# Binder design against a bacterial methylenetetrahydrofolate reductase

The target is methylenetetrahydrofolate reductase from bacteria.

Target sequence: MAAGADFVTTQLFLDNEDYFRFVDRARAAGVTVPILPGIMPVLSLKQARNFCGFCKARIPDALVRELEACGPDEEAQRKVGVSWAVRQAKGLVARGAPGYHVYILNKAESAVELFAALRA

Starting binder: QPESSYELFSIIFFNNGTRVFFVREGNNLVVYMYDMKTGDLRLILRARIDDEGISAEEFYREAKREVWRALQ

Structure prediction before any mutation:
Amino acid sequence: MAAGADFVTTQLFLDNEDYFRFVDRARAAGVTVPILPGIMPVLSLKQARNFCGFCKARIPDALVRELEACGPDEEAQRKVGVSWAVRQAKGLVARGAPGYHVYILNKAESAVELFAALRA
Amino acid sequence: QPESSYELFSIIFFNNGTRVFFVREGNNLVVYMYDMKTGDLRLILRARIDDEGISAEEFYREAKREVWRALQ
């Protein structure tokens, strides 16, 4: 193995199935290094739509429904975002992802809660 | 001197219990590597990213290289 071998981090996925499809295509194209999915605890449906429109990430219908169920309650939406990211991370590991890369968008409360939930 | 602002902007979680923190401290980007099993925390990389420093892209590329080396 040559010196300087690395791992790859991906752009944002909010749906684990999209990540695993990406991995299948990468392996078929000869990529052999670890591929770590990017995930992010969204703050709100509005923020998720704005960011995902920019980066072309699909927002799963289930996540939309959970965020809509909060109504205008910003803190409830933030907590859904953290909960979704935690569930996503656990599902990634359970299905063989080597890890994951978490984007923090200046919301320390979400980062702390996510880290606490995933330290086990 | 003015205190650097401190901002965690990303975390990499490896399945082996390694956590990698990407932090902005003023005009510096810093990478810390933390082992959940031992509690060991290591500084992996620190670099300036202002107009006279390295680009954020160069920092990220070097950071991933250093993290990978440390995992071996």
């Amino acid at each position: 193995m040559a010196a300087g071998a690395d791992f790859v981090t991906t752009q944002l996925f909010l749906d684990n199935e999209d990540y695993f499809r990406f991995v299948d295509r990468a392996r078929a194209a000869g990529v052999t290094v670890p591929i770590l999915p990017g995930i992010m605890p969204v703050l709100s449906l509005k923020q998720a739509r704005n960011f995902c429109g920019f980066c072309k990430a699909r927002i799963p219908d289930a996540l939309v429904r959970e965020l809509e169920a909060c109504g205008p309650d910003e803190e409830a939406q933030r907590k859904v975002g953290v909960s979704w990211a935690v569930r996503q991370a656990k599902g990634l590991v359970a299905r063989g992802a080597p890890g994951y890369h978490v984007y923090i968008l200046n919301k320390a409360e979400s980062a702390v809660e996510l880290f606490a939930a995933l330290r086990a | 001197q003015p205190e650097s602002s401190y901002e965690l902007f990303s975390i990499i979680f490896f399945n082996n219990g390694t956590r990698v923190f990407f932090v902005r401290e003023g005009n510096n980007l810093v990478v810390y590597m933390y082992d959940m099993k031992t509690g060991d925390l290591r500084l992996i990389l620190r670099a300036r990213i202002d107009d006279e420093g390295i680009s954020a892209e160069e920092f990220y590329r070097e950071a991933k290289r250093e993290v990978w080396r440390a995992l071996q």

All structures here are computer models, and every effect on binding is predicted from them rather than measured.

## Trial 1: I11V and N15T

Binder I11, in the first strand, pairs backbone to backbone with target V102. Binder N15, in the following loop, packs on target V93 and P98 and hydrogen bonds to the backbone of A97, P98 and G99.

With both edits, predicted binding is about the same, and the starting design remains the incumbent. V11 keeps the pairing and touches target F115, while T15 keeps its V93 and P98 contacts but loses the bonds to A97 and G99. Binder R19 and F21 also leave F115. Gains and losses may cancel, but the two effects cannot be separated here.

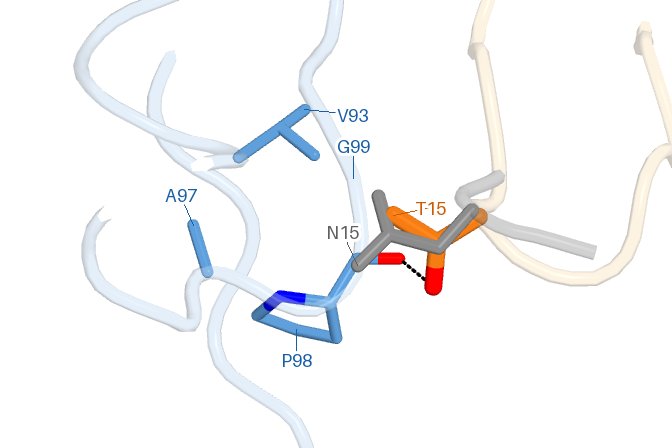
N15T beside target V93, A97, P98 and G99, with the old side chain in gray, the new one in orange and target residues in blue. The close-ups each come from a single predicted structure, whose polar contacts are dashed; the text follows the consensus of the predictions, so the two can differ.

## Trial 2: F13L

Binder F13, also in the first strand, pairs with the backbone of target Y100. Its ring packs into a hydrophobic patch formed by Y100, V102, L114, F115 and L118.

Leucine gives weaker predicted binding and is dropped. It retains the pairing and the packing on Y100 and F115, but misses V102, L114 and L118. The smaller side chain probably cannot span the patch.

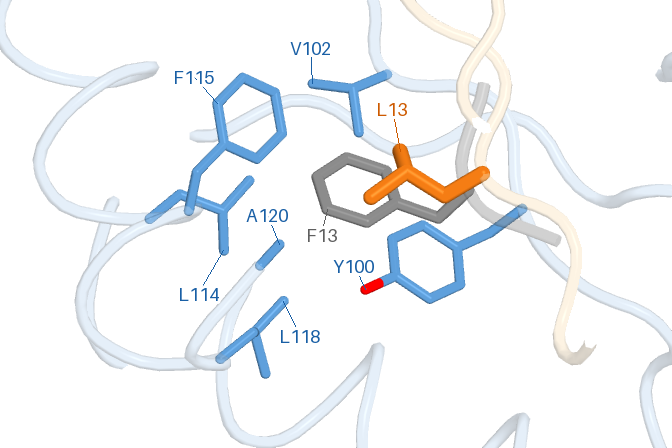
F13L among target Y100, V102, L114, F115, L118 and A120.

## Trial 3: I11L and W68H

Binder I11 pairs with target V102. W68, on the binder's helix, packs against target A5, D6, F7 and P34 and hydrogen bonds to the backbone of A5.

Predicted binding is weaker, and neither edit is kept. The model cannot place this binder with confidence, so there are no reliable new contacts to examine. Histidine offers less nonpolar surface than tryptophan, and leucine favors strands less than isoleucine does. Either could contribute.

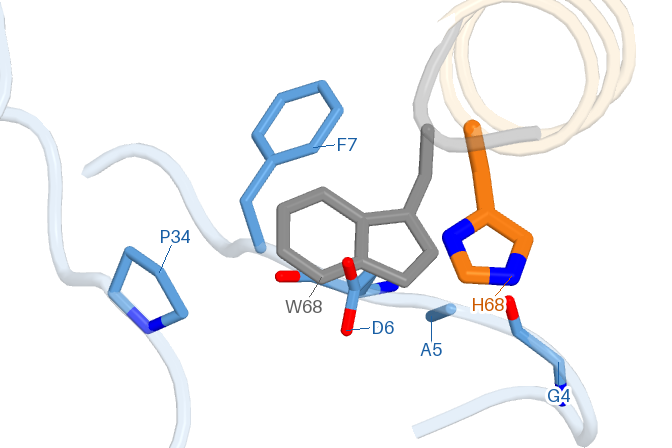
W68H with target G4, A5, D6, F7 and P34.

## Trial 4: R65L

R65, on the binder's helix, only grazes target D6.

The edit leaves predicted binding essentially unchanged, so the incumbent stands. L65 packs on target G4, while binder Y60 loses its bond to target T9 and its packing on H101. Position 65 seems peripheral enough to accept either a charged or a nonpolar side chain.

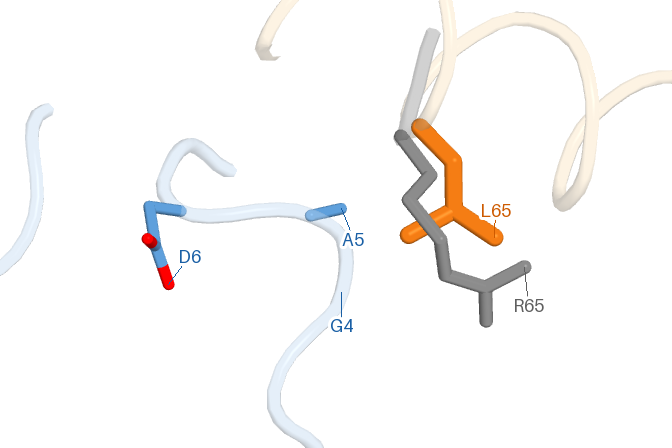
R65L near target G4, A5 and D6.

## Trial 5: V67Y

Binder V67 packs against target F7 from the helix.

Binding is predicted to be weaker with tyrosine, and valine stays. Y67 still touches F7, and binder K64 gains a bond to that residue's backbone. However, binder I12 loses its packing on F7, and Y60 its packing on target H101. The large ring may crowd a spot where several binder side chains meet.

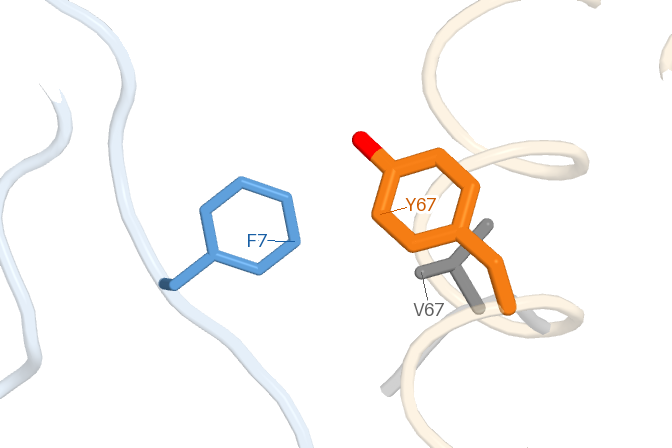
V67Y next to target F7.

## Trial 6: F9Q and K64R

Binder F9, in the first strand, pairs with target I104 through its backbone. K64, on the helix, packs on target F7 and hydrogen bonds to T9.

Together the edits make predicted binding stronger, and this design becomes the incumbent. Q9 keeps the pairing, and neighboring binder L8 now packs on I104. R64 stays on F7, although neither it nor binder Y60 now bonds to T9. Replacing a ring that did no packing on the target may let the strand settle better, but this trial alone cannot credit either edit.

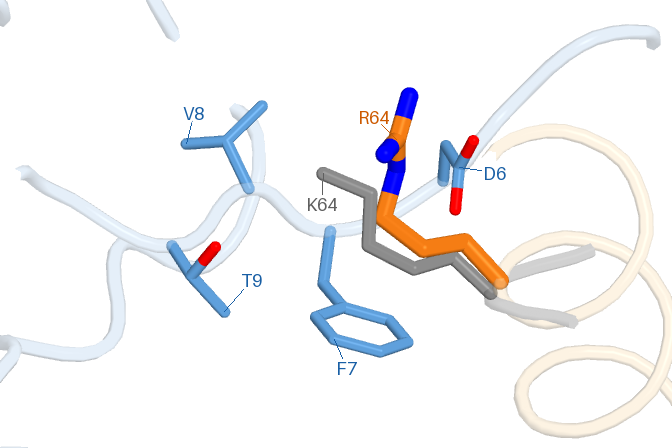
K64R alongside target D6, F7, V8 and T9.

## Trial 7: V67F

Binder V67, which packs on target F7, now becomes phenylalanine, an aromatic residue without tyrosine's hydroxyl.

The result is weaker predicted binding, and the edit is discarded. F67 touches F7 and nothing else shifts, so the contacts do not explain the loss. Since both aromatic residues fare worse than valine, bulk is a likelier cause than the hydroxyl.

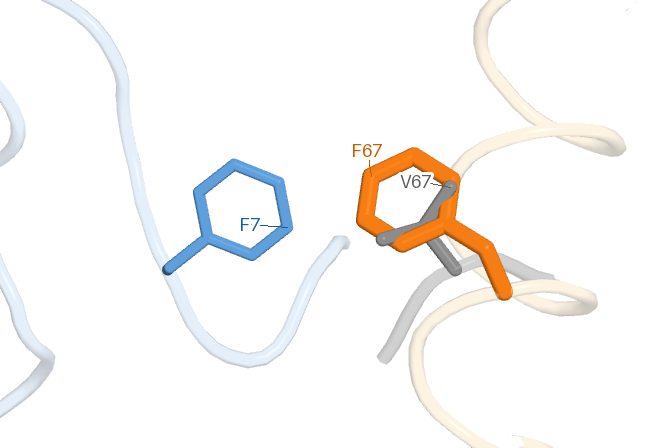
V67F next to target F7.

## Trial 8: D40R

Binder D40 lies in the fourth strand and has no persistent contact with the target.

Reversing its charge yields stronger predicted binding, and D40R joins the incumbent. R40 makes no lasting contact either, and binder F13 even loses its packing on target L118. The contacts offer no explanation, though longer-range electrostatics or an effect on the binder's own fold is possible.

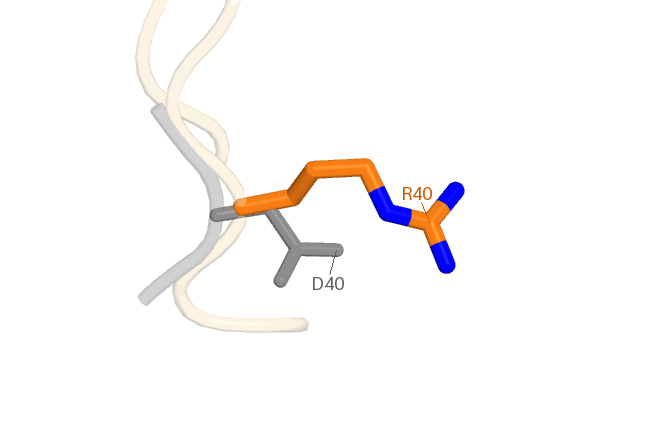
D40R, with no target residue close enough to be drawn.

## Trial 9: R64K

Binder R64 packs on target F7. This edit restores the original lysine while leaving Q9 and R40 in place.

Predicted binding holds about level, and the incumbent keeps R64. K64 packs on target F7 and T9 and recovers the hydrogen bond to T9, while binder F13 regains target L118. Either long, basic side chain appears to serve. That points to F9Q as the likelier source of the gain in trial 6, although the comparison now includes R40.

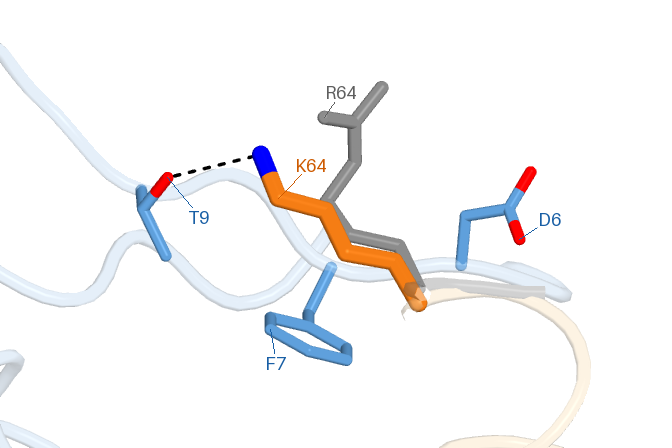
R64K beside target D6, F7 and T9.

## Trial 10: F13W

In the incumbent, binder F13 pairs with target Y100 and packs on Y100, V102, L114 and F115.

Tryptophan makes predicted binding far weaker and is rejected. W13 keeps the pairing, touches Y100 and F115 and reaches L118, but loses V102 and L114. Leucine lost those residues too. The patch seems to need phenylalanine's shape, with leucine too small to fill it and tryptophan too wide to sit in it properly.

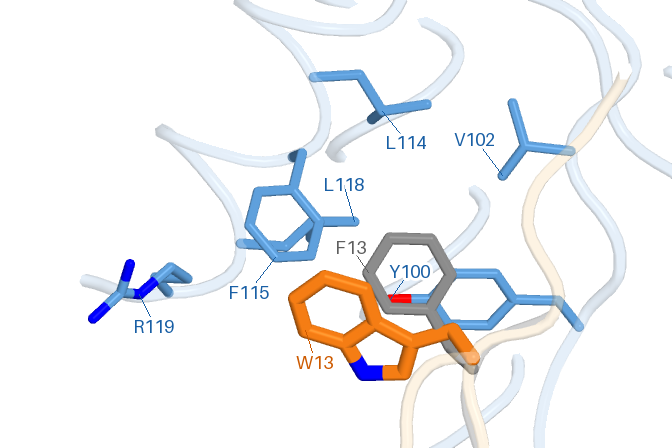
F13W among target Y100, V102, L114, F115, L118 and R119.

## Trial 11: S10I and R19K

Binder S10, in the first strand, hydrogen bonds to target H101 and packs against it. R19, in the second strand, lightly brushes target L118 and R119.

This pair is predicted to bind more weakly, so the incumbent is unchanged. I10 packs on target Y103 instead of H101, and K19 packs on F115. Isoleucine has no hydroxyl to bond with the histidine, which is a plausible cost, but R19K may share the responsibility.

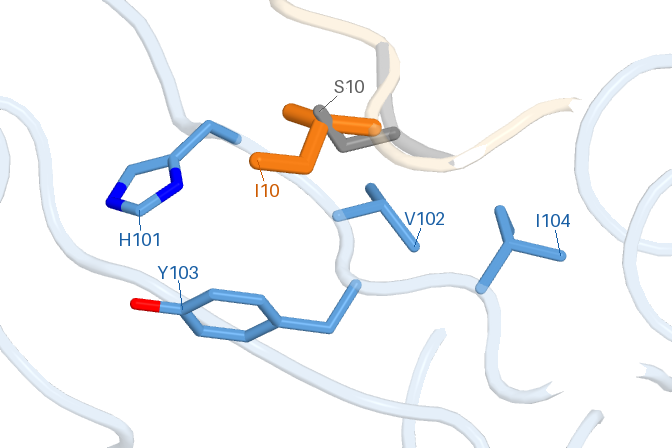
S10I with target H101, V102, Y103 and I104.

## Trial 12: I11F and V67I

Both edits enlarge a hydrophobic binder residue. I11 pairs with the backbone of target V102, and V67 packs on target F7.

Weaker predicted binding follows, and both edits are set aside. I67 still touches F7. F11 keeps the pairing and packs on target V102, I104 and L114, while binder F13 gives up V102 and L114 and picks up L118. The new ring may compete with F13 for space, though extra bulk at position 67 could also hurt.

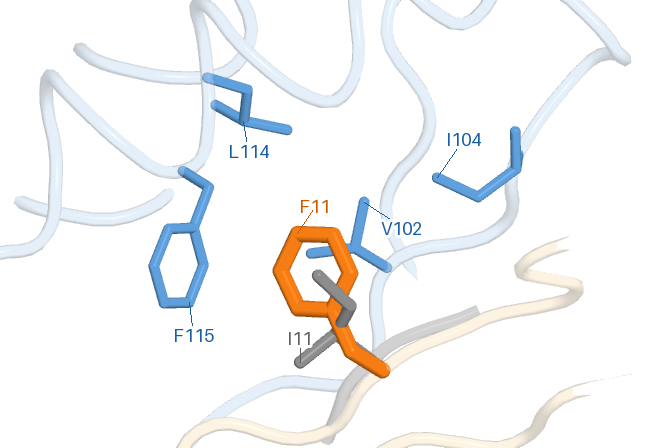
I11F against target V102, I104, L114 and F115.

## Trial 13: F21D

Binder F21, in the second strand, packs on F115 in a target helix.

Predicted binding is weaker with aspartate, so F21 stays. D21 has no stable target contact, and binder F13 loses target V102 and L114. Binder I11 picks up target I104 and R64 bonds to the backbone of target F7, apparently without compensating. A short, charged side chain covers an aromatic ring poorly, and F21 may also help hold F13 in place.

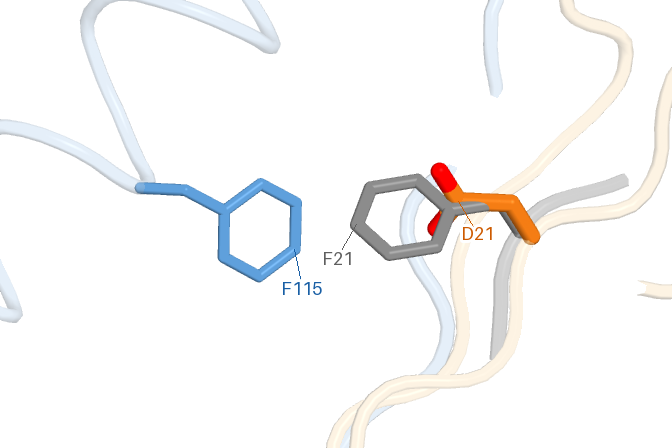
F21D near target F115.

## Trial 14: F14V

Binder F14 points from the opposite face of the first strand to F13 and packs on target F7 and L36.

Shrinking it to valine leaves predicted binding weaker, and the edit is not retained. V14 loses F7 and L36 and only skims target P98 and G99. Valine suits a strand, but probably lacks the reach for this second hydrophobic patch.

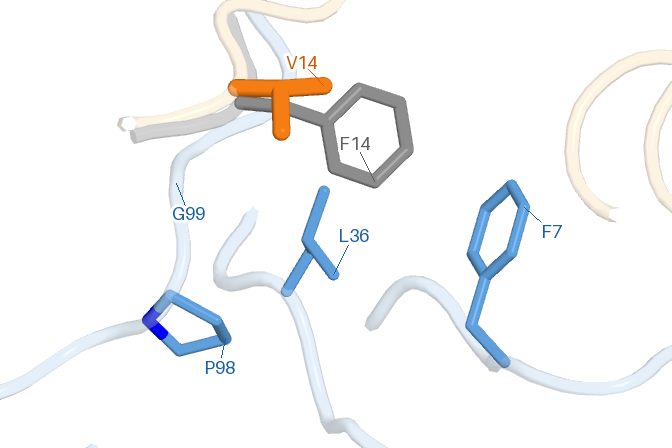
F14V with target F7, L36, P98 and G99.

## Trial 15: M36E

M36 sits in a binder loop and, in the incumbent, makes only glancing contact with target R119.

Glutamate brings stronger predicted binding and enters the incumbent. E36 packs on target R119 and A120 and hydrogen bonds to the backbone of A120. Binder F13 regains target L118, R19 bonds to the backbone of L118, and N15 adds a bond to the backbone of target P98. An acidic side chain plausibly suits the neighborhood of R119 and helps anchor this end of the target chain, although no salt bridge is established.

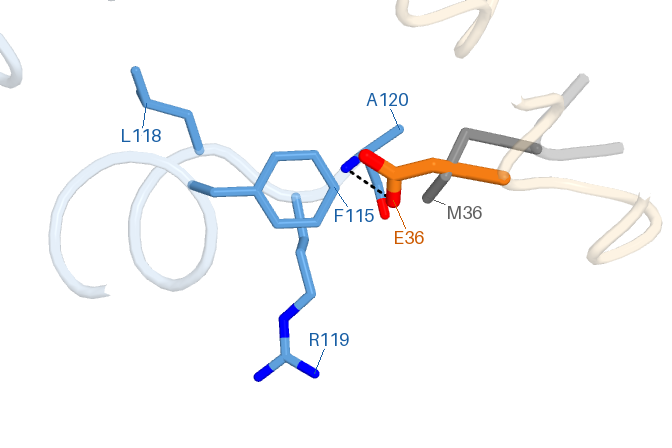
M36E beside target F115, L118, R119 and A120.

## Trial 16: I11V

Binder I11 pairs with target V102. The valine from trial 1 is now tested without N15T.

On its own it gives weaker predicted binding, and isoleucine stays. V11 keeps the pairing and, along with binder L8, touches target F115. Meanwhile binder F13 loses target L114, R19 loses F115, and N15 loses a bond to P98. The slightly smaller side chain may rearrange the packing around F115. The neutral outcome of trial 1 could reflect either N15T or the different background.

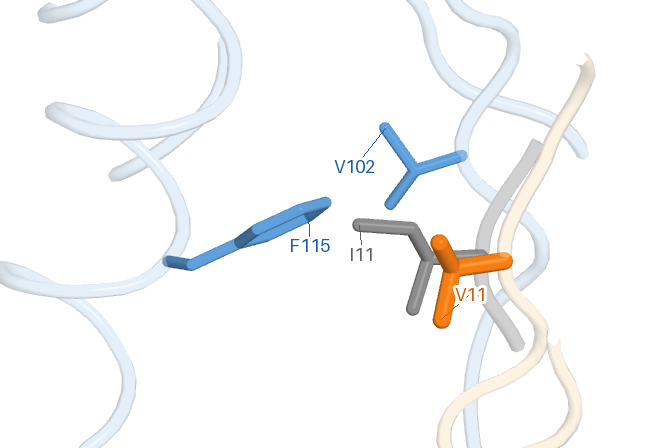
I11V near target V102 and F115.

## The final design

The best design is the one from trial 15, carrying F9Q, M36E, D40R and K64R. Its predicted binding is far stronger than that of the starting binder, and its interface is modelled with confidence.

Final binder: QPESSYELQSIIFFNNGTRVFFVREGNNLVVYMYDEKTGRLRLILRARIDDEGISAEEFYREARREVWRALQ

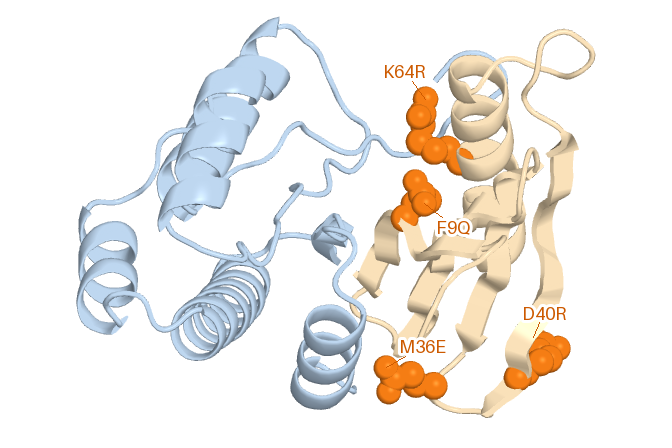
The final complex, with the target in pale blue, the binder in pale orange and the side chains that differ from the start as orange spheres.

## What this target wants from a binder

The predictions favor a binder strand running along the target's exposed strand, with binder positions 9, 11 and 13 pairing with target I104, V102 and Y100. Binder N15 continues the hydrogen bonding along target A97 to G99. Glutamine serves at position 9, and serine at 10 supplies a small polar partner for target H101.

On one face of that strand, the target patch of Y100, V102, L114, F115 and L118 favors phenylalanine at binder position 13, over leucine and especially over tryptophan. Isoleucine is preferred at 11, and binder F21 and Y34 cover F115. On the other face, target F7 is surrounded by binder I12, F14, R64, V67 and W68. Here the predictions favor phenylalanine's reach at 14, compact valine at 67, and arginine or lysine at 64. W68 is sensible to keep, though it was never changed alone.

At the rim, glutamate is favored at binder position 36, beside target R119 and A120. Arginine at 40 also helps in the models, for reasons the contacts do not reveal.

The edits that the predictions disfavor include aromatic rings at 67, aspartate at 21, smaller side chains at 11, 13 or 14, and tryptophan at 13. Added contacts are no guarantee of stronger predicted binding, particularly when F13 loses its place against target V102 and L114.